# Refining a nanobody against the toxin CcdB

The surface of CcdB covered by this nanobody (VHH) centres on a histidine-bearing loop near the toxin's N terminus. Beside it lie hydrophobic side chains from neighbouring strands, a short helix and an acidic loop. All structures and binding effects described here are inferred by computation, and none has been observed in an experiment.

Target sequence: MQFDVYEYKRTSHYQLFVDVQSNILDTPGFRMAIPLVDASLLSEKVSKELLPIVQLNGTAYRLKTDDVVSVSKSVFGDKVGSLAIYETEIKDAINMLFWGV

Starting nanobody: QVQLVETGGGLVQPGGSLKLSCAASGSTFGIIAMGWYRQAPGKQRELVATMLSDGGSKSEDSVKGRFTISRDNAKNTVYLQMNSLKPEDTAVYYCNADKGPRTQIDYWGQGTQVTVSS

The two are predicted to dock like this:
């Protein structure tokens, strides 16, 4: 579901992904997703508009919006939460990525 | 192809220190992260430390305060400074270079043995 956060089944420095694809769009086997990184991995000077800070299960993350990617559903692991409360911030970050506004 | 060459492993007494080095060569464009994993006998490989290509870094909680990842200015070599070593740190340490989720391609070194024993 859109804004659900999943573990990534492969070994990677990106361990969490948020599904950002509309729930009405069916792309067989794939979802558009943005990786989450621990907020401590990125400088405080990095744009918070493009790479928003979110809280998930008591931990601060940043969305690496510039790494948005089509991810096979087969590599999504367990659902660990939802970022639906950050819908506006996520949409703004995606708009900044594609349109600069 | 990316080739990763690890050096610096060995036998050390508890409380000692080692510095691991990993040099990357070949087609290194597009690497978004490098880091260190370890695998102890009978255990799954675990992430130890991460260095993002933009300079952000983190050591995982199991080694926080004792292990520090760093890199040289050319961004093709990362180091793992390992202090206050304990017997439970005994493992094969692997360097990894990750080209990100778009390619889902990463590269591994051969590993270097670290043994902490009196």
């Amino acid at each position: 579901m859109q804004f659900d956060v999943y573990e990534y089944k492969r070994t990677s420095h990106y361990q969490l992904f948020v599904d950002v694809q509309s729930n009405i769009l069916d792309t067989p086997g794939f979802r558009m997703a943005i990786p989450l990184v621990d907020a401590s991995l990125l400088s405080e000077k990095v744009s918070k508009e493009l790479l928003p800070i979110v809280q998930l299960n008591g931990t601060a993350y940043r969305l690496k919006t510039d790494d948005v990617v089509s991810v096979s559903k087969s590599v999504f692991g367990d659902k660990v939460g939802s970022l639906a409360i950050y819908e506006t911030e996520i949409k703004d970050a995606i708009n900044m990525l594609f349109w600069g506004v | 192809q990316v080739q990763l060459v690890e050096t610096g492993g060995g036998l050390v007494q508890p409380g000692g220190s080692l510095k691991l080095s990993c040099a990357a060569s070949g087609s290194t464009f597009g690497i978004i992260a490098m880091g260190w994993y370890r695998q102890a006998p009978g255990k799954q490989r675990e992430l130890v430390a991460t260095m993002l290509s933009d300079g952000g870094s983190k050591s995982e909680d199991s080694v926080k305060g004792r292990f520090t990842i760093s890199r040289d200015n050319a961004k093709n070599t990362v180091y793992l400074q390992m202090n206050s070593l304990k017997p439970e740190d005994t493992a094969v340490y692997y360097c990894n270079a990750d080209k990100g989720p778009r390619t889902q391609i990463d590269y591994w070194g051969q590993g270097t043995q670290v043994t902490v024993s009196s």

Numbering is sequential along each chain. Edits always refer to the nanobody, and each design is built on and compared with the current lead, initially the starting sequence.

## Design 1: Gly35Glu

Gly35Glu is expected to give a weaker binder. Gly35, in CDR1, only grazes target His13, and with glutamate there no reliable binding pose emerges. A long, charged side chain probably lacks room beside the histidine.

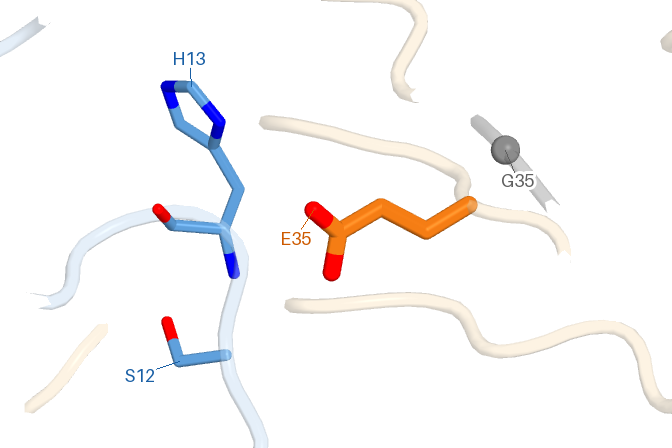
Gly35Glu near target Ser12 and His13, with the old side chain gray, the new one orange and target residues blue. The close-ups each come from a single predicted structure, whose polar contacts are dashed; the discussion ignores those that don't recur across predictions.

## Design 2: Thr50Val

With Thr50Val in CDR2, the expected result is weaker binding. The threonine both rests against target His13 and hydrogen-bonds to it, whereas the variant cannot be placed with confidence. Valine has nearly the same shape but no hydroxyl, which suggests that the hydrogen bond matters.

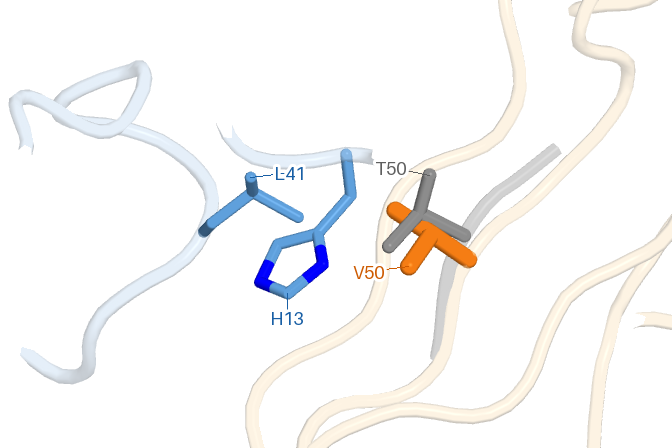
Thr50Val with target His13 and Leu41.

## Design 3: Asn96Gly

The Asn96Gly variant is expected to be a weaker binder. Asn96, in CDR3, supplies another hydrogen bond to target His13. Glycine removes the side-chain amide, a plausible reason why the modelled complex becomes uncertain.

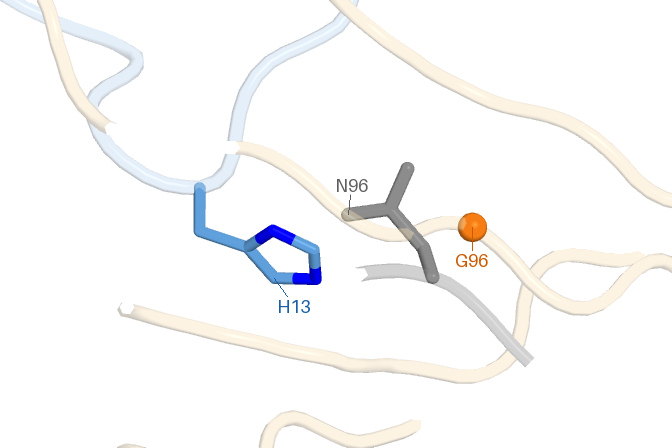
Asn96Gly with target His13.

## Design 4: Asp98Tyr

Asp98Tyr in CDR3 weakens the expected binding. The aspartate lies against target His13 and hydrogen-bonds to its backbone and to Ser12. Tyrosine yields no dependable pose, perhaps because a bulky ring cannot stand in for a compact hydrogen-bond acceptor.

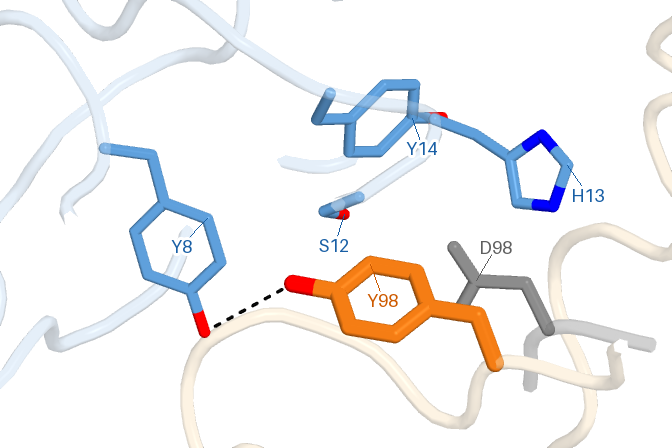
Asp98Tyr with target Tyr8, Ser12, His13 and Tyr14.

## Design 5: Lys58Tyr and Asn96Leu

Together, Lys58Tyr and Asn96Leu are expected to make a weaker binder. Lys58, in CDR2, lies against target Asp38 and Leu41 and forms a salt bridge with the aspartate. The edits remove both that positive charge and the amide that bonds to target His13. The pose becomes uncertain, and either loss could be responsible.

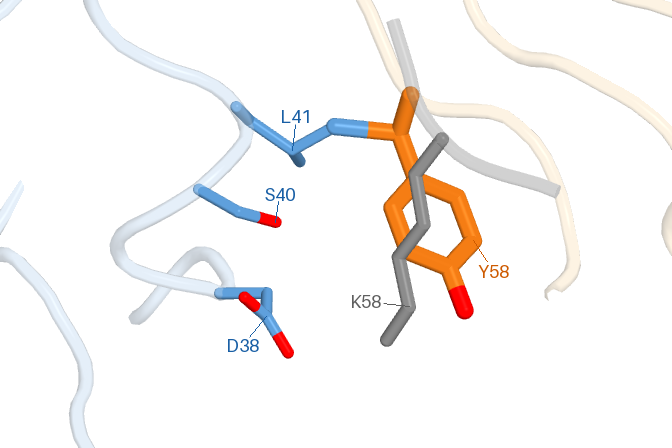
Lys58Tyr with target Asp38, Ser40 and Leu41.

## Design 6: Ser57Gly

Ser57Gly in CDR2 is expected to give a stronger binder. Serine only brushes target Ser40 and Leu41, and glycine only Leu41, but their neighbours gain contacts. Nanobody Leu52 now meets target Val37, and nanobody Gly56 forms a backbone-to-backbone hydrogen bond with target Leu41. Glycine's flexibility may let the loop settle closer. This design becomes the current lead.

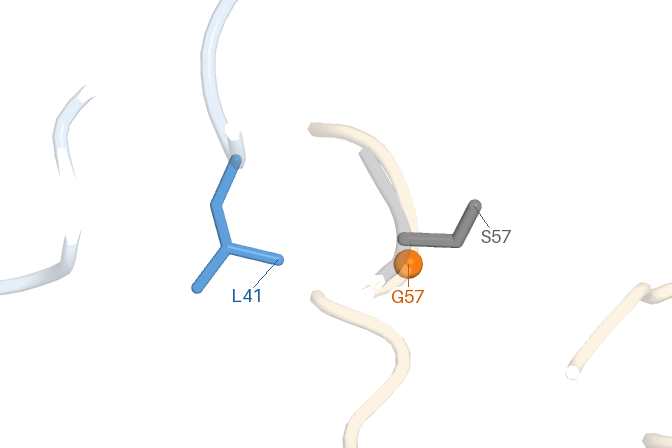
Ser57Gly with target Leu41.

## Design 7: Gly55Arg

A much weaker binder is expected from Gly55Arg. This CDR2 glycine lightly touches target Leu41 and Leu42, and its replacement leaves no convincing pose. Arginine may crowd the leucines or disfavour a turn that needs glycine.

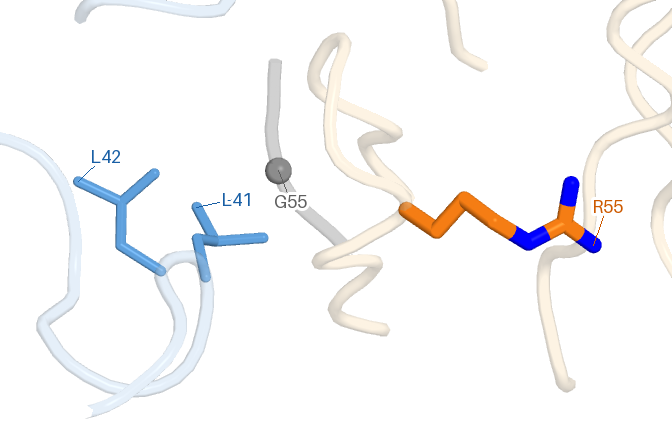
Gly55Arg, laid onto the earlier design's pose, with target Leu41 and Leu42.

## Design 8: Gly35Val and Asp106Tyr

Combining Gly35Val with Asp106Tyr in CDR3 is expected to produce a weaker binder. Val35 presses against target His13, while Tyr106 just skims target Arg10 and Thr11, much as the aspartate skimmed Thr11.

The surrounding contacts rearrange. Nanobody Ile32 reaches target His13, Asp98 gains a hydrogen bond to it, and Pro101 meets target Asp67. However, nanobody Thr50 and Asn96 lose their hydrogen bonds to His13, and Leu52 leaves target Val37. Valine may disturb the histidine's polar network, although the two edits cannot be separated here.

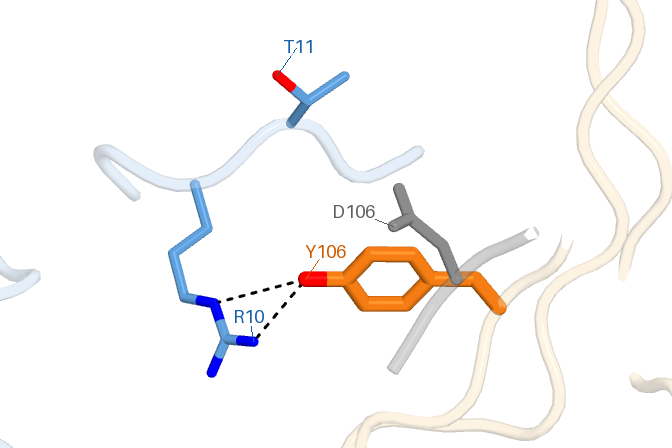
Asp106Tyr with target Arg10 and Thr11.

## Design 9: Gly57Ile

Gly57Ile is expected to bind much more weakly than the current lead. Glycine sits at the edge of target Leu41, and isoleucine gives no trustworthy pose. Since glycine also outperforms serine, this position seems to need backbone freedom or minimal bulk.

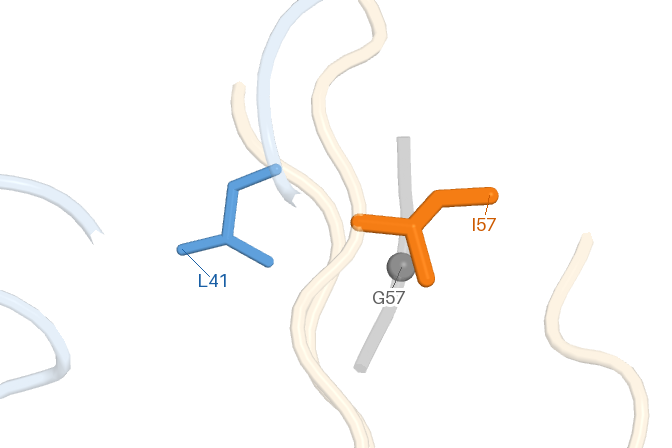
Gly57Ile with target Leu41.

## Design 10: Asp54Phe and Gln104Arg

The pair Asp54Phe and Gln104Arg is expected to give a weaker binder. In CDR2, Asp54 forms a salt bridge with target Lys64, though it also sits near the like charge of Asp66. Phenylalanine trades both interactions for packing against target Tyr14, Leu42 and Lys64. In CDR3, Gln104 rests on target Arg10, whereas arginine instead hydrogen-bonds to the backbone of target Ser70. Nanobody Lys58 also stops packing against target Asp38. The new contacts apparently fail to repay the losses, but neither edit can be singled out.

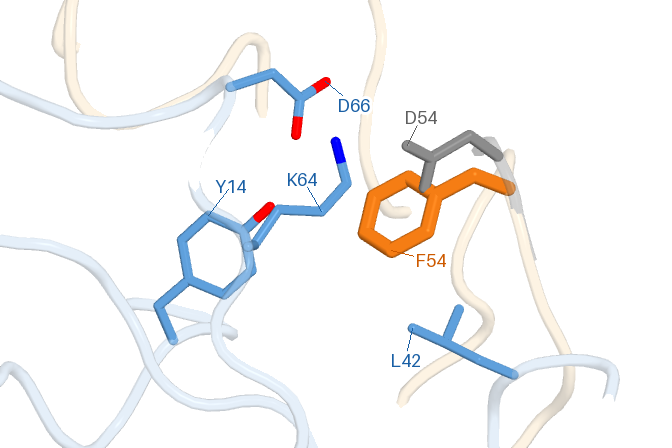
Asp54Phe with target Tyr14, Leu42, Lys64 and Asp66.

## Design 11: Gly35Val and Arg102Gln

With Gly35Val and Arg102Gln, a much weaker binder is expected. In the current lead, Gly35 borders target His13 and Arg102, in CDR3, lies against target Val69. The variant has no well-defined pose. Val35 still allows one in Design 8, so losing the arginine may contribute, though no design tests that alone.

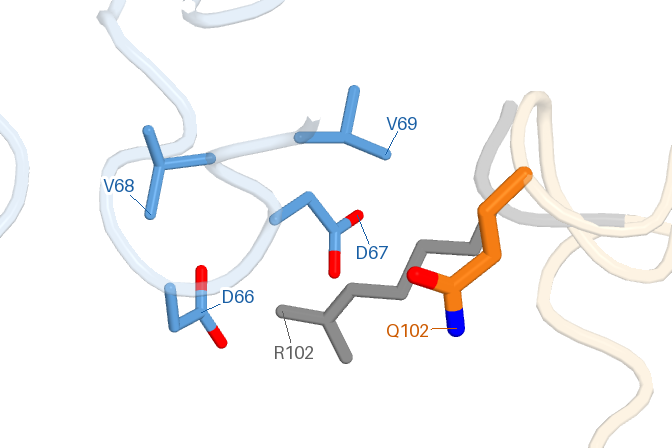
Arg102Gln with target Asp66, Asp67, Val68 and Val69.

## Design 12: Gly35Leu

Gly35Leu is expected to be a much weaker binder. Glycine's light contact with target His13 gives way to an unresolved pose. Leucine is uncharged, so its failure alongside glutamate's points to size as the likely difficulty.

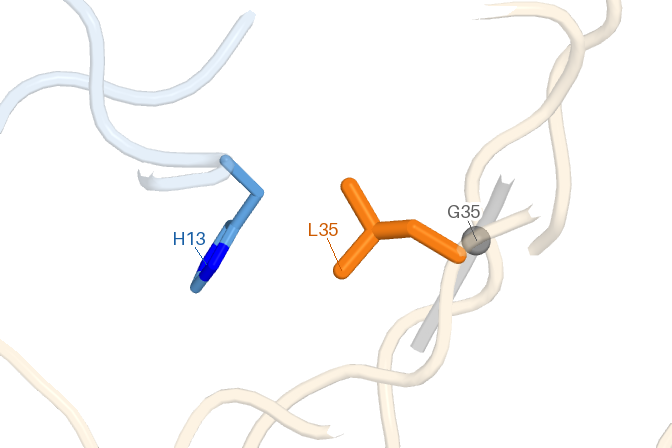
Gly35Leu with target His13.

## Design 13: Lys99Gly

Lys99Gly in CDR3 makes for an expected stronger binder. Neither residue keeps a steady contact with the target, so the contacts do not explain the gain. An effect on loop shape is one possibility. This design, which retains Ser57Gly, becomes the current lead.

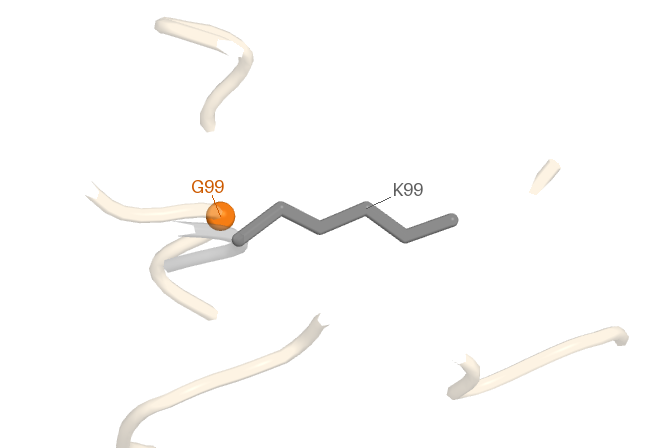
Lys99Gly, with no target residue close enough to be drawn.

## Design 14: Asp98His

Expected binding is much weaker with Asp98His. The aspartate nestles against target Ser12 and His13, hydrogen-bonding to the serine and to the histidine's backbone. The variant cannot be positioned reliably. Like tyrosine, histidine can form hydrogen bonds, so the site probably needs aspartate's small size, its negative charge or both.

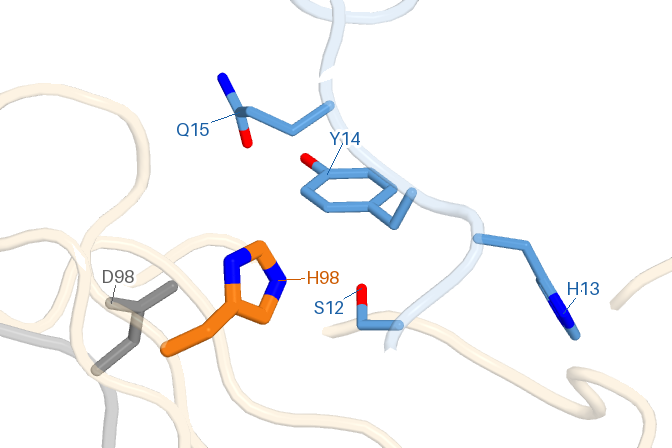
Asp98His with target Ser12, His13, Tyr14 and Gln15.

## Design 15: Pro101Val

Pro101Val in CDR3 is expected to give a much weaker binder. Proline fits against target Tyr14, Phe17 and Val69. Valine keeps Phe17 but exchanges the others for target Tyr8 and Pro35, and nanobody Arg102 loses its contact with Val69. Hydrophobicity alone seems insufficient, and proline's ring may hold the loop in register.

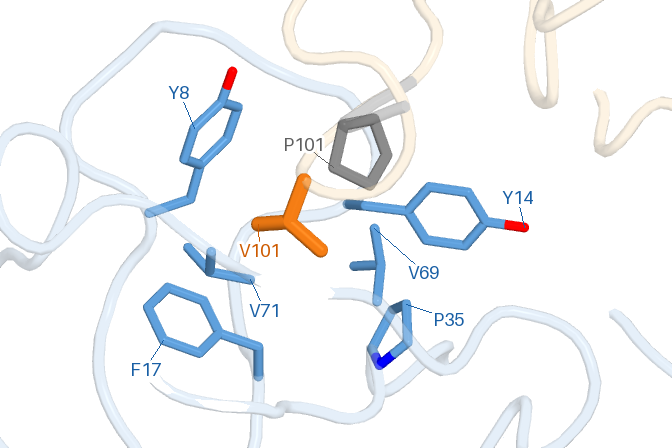
Pro101Val with target Tyr8, Tyr14, Phe17, Pro35, Val69 and Val71.

## Design 16: Gly56Met and Asp106Gly

Gly56Met together with Asp106Gly is expected to give a stronger binder. Met56, in CDR2, preserves the backbone hydrogen bond to target Leu41 and adds packing against Leu41, Leu42 and Ser43. Nanobody Thr50 now reaches that same Leu41, while Gly106 gives up the aspartate's faint contact with target Thr11. A flexible, nonpolar methionine should suit the leucine patch, but neither edit is tested alone. Both pass into the current lead.

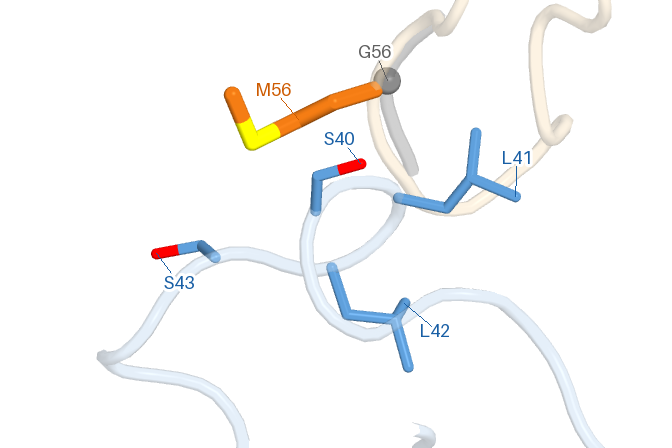
Gly56Met with target Ser40, Leu41, Leu42 and Ser43.

## Design 17: Gly35Thr and Arg102His

Gly35Thr with Arg102His is expected to make a much weaker binder. In the current lead, Arg102 hydrogen-bonds to the backbones of target Asp66 and Val68, lies against Asp67 and Val69, and forms a salt bridge with Asp67. Histidine is shorter and mostly neutral, while threonine adds bulk where Gly35 skirts target His13. Either could account for the absence of a credible pose.

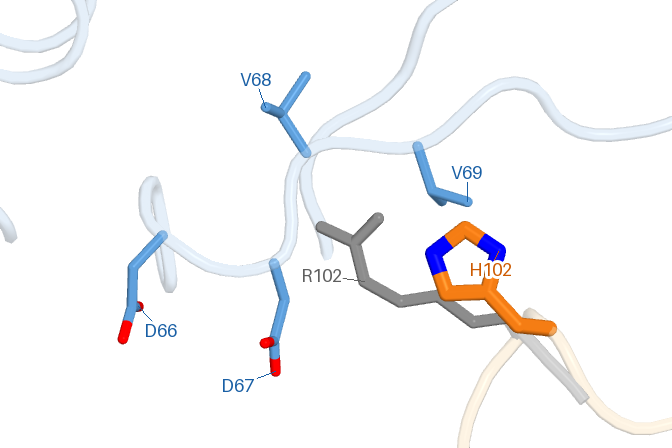
Arg102His with target Asp66, Asp67, Val68 and Val69.

## The final design

Design 16 is the best overall, carrying Gly56Met, Ser57Gly, Lys99Gly and Asp106Gly. It is expected to be a much stronger binder than the starting nanobody, and its interface is predicted with confidence.

Final sequence: QVQLVETGGGLVQPGGSLKLSCAASGSTFGIIAMGWYRQAPGKQRELVATMLSDGMGKSEDSVKGRFTISRDNAKNTVYLQMNSLKPEDTAVYYCNADGGPRTQIGYWGQGTQVTVSS

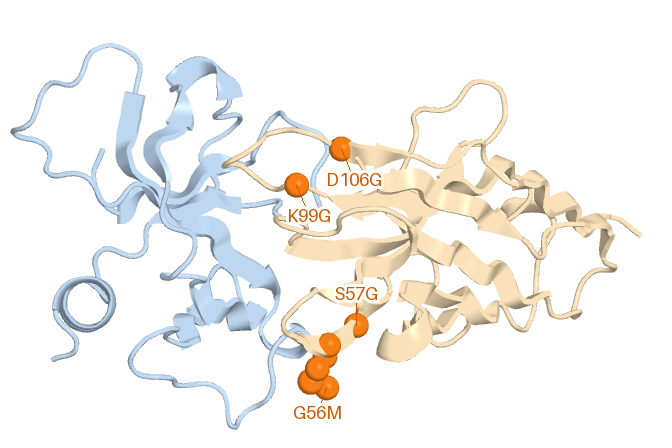
The final complex, with the target pale blue, the nanobody pale orange and side chains that differ from the start as orange spheres.

## What CcdB asks of a binder

Around target Ser12 and His13, the predictions favour compact polar side chains: the nanobody's Thr50, Asn96 and Asp98, with glycine leaving room at position 35. Nanobody Ala33, Tyr37 and Trp108 add packing against this target loop, although their roles are untested.

At target Leu41 and Leu42, the favoured arrangement is nonpolar cover from nanobody Leu52 and Met56, with glycines at 55 and 57. Nanobody Pro101 suits the patch formed by target Tyr14, Phe17 and Val69. The best model also pairs nanobody Arg102 with target Asp67 and Asp54 with target Lys64, and keeps Lys58 beside target Asp38, though these residues are only ever edited in combination with others.

The predictions argue against adding bulk at nanobody positions 35, 55, 57 and 98, replacing Pro101, or giving up hydrogen bonds to target His13 for extra packing.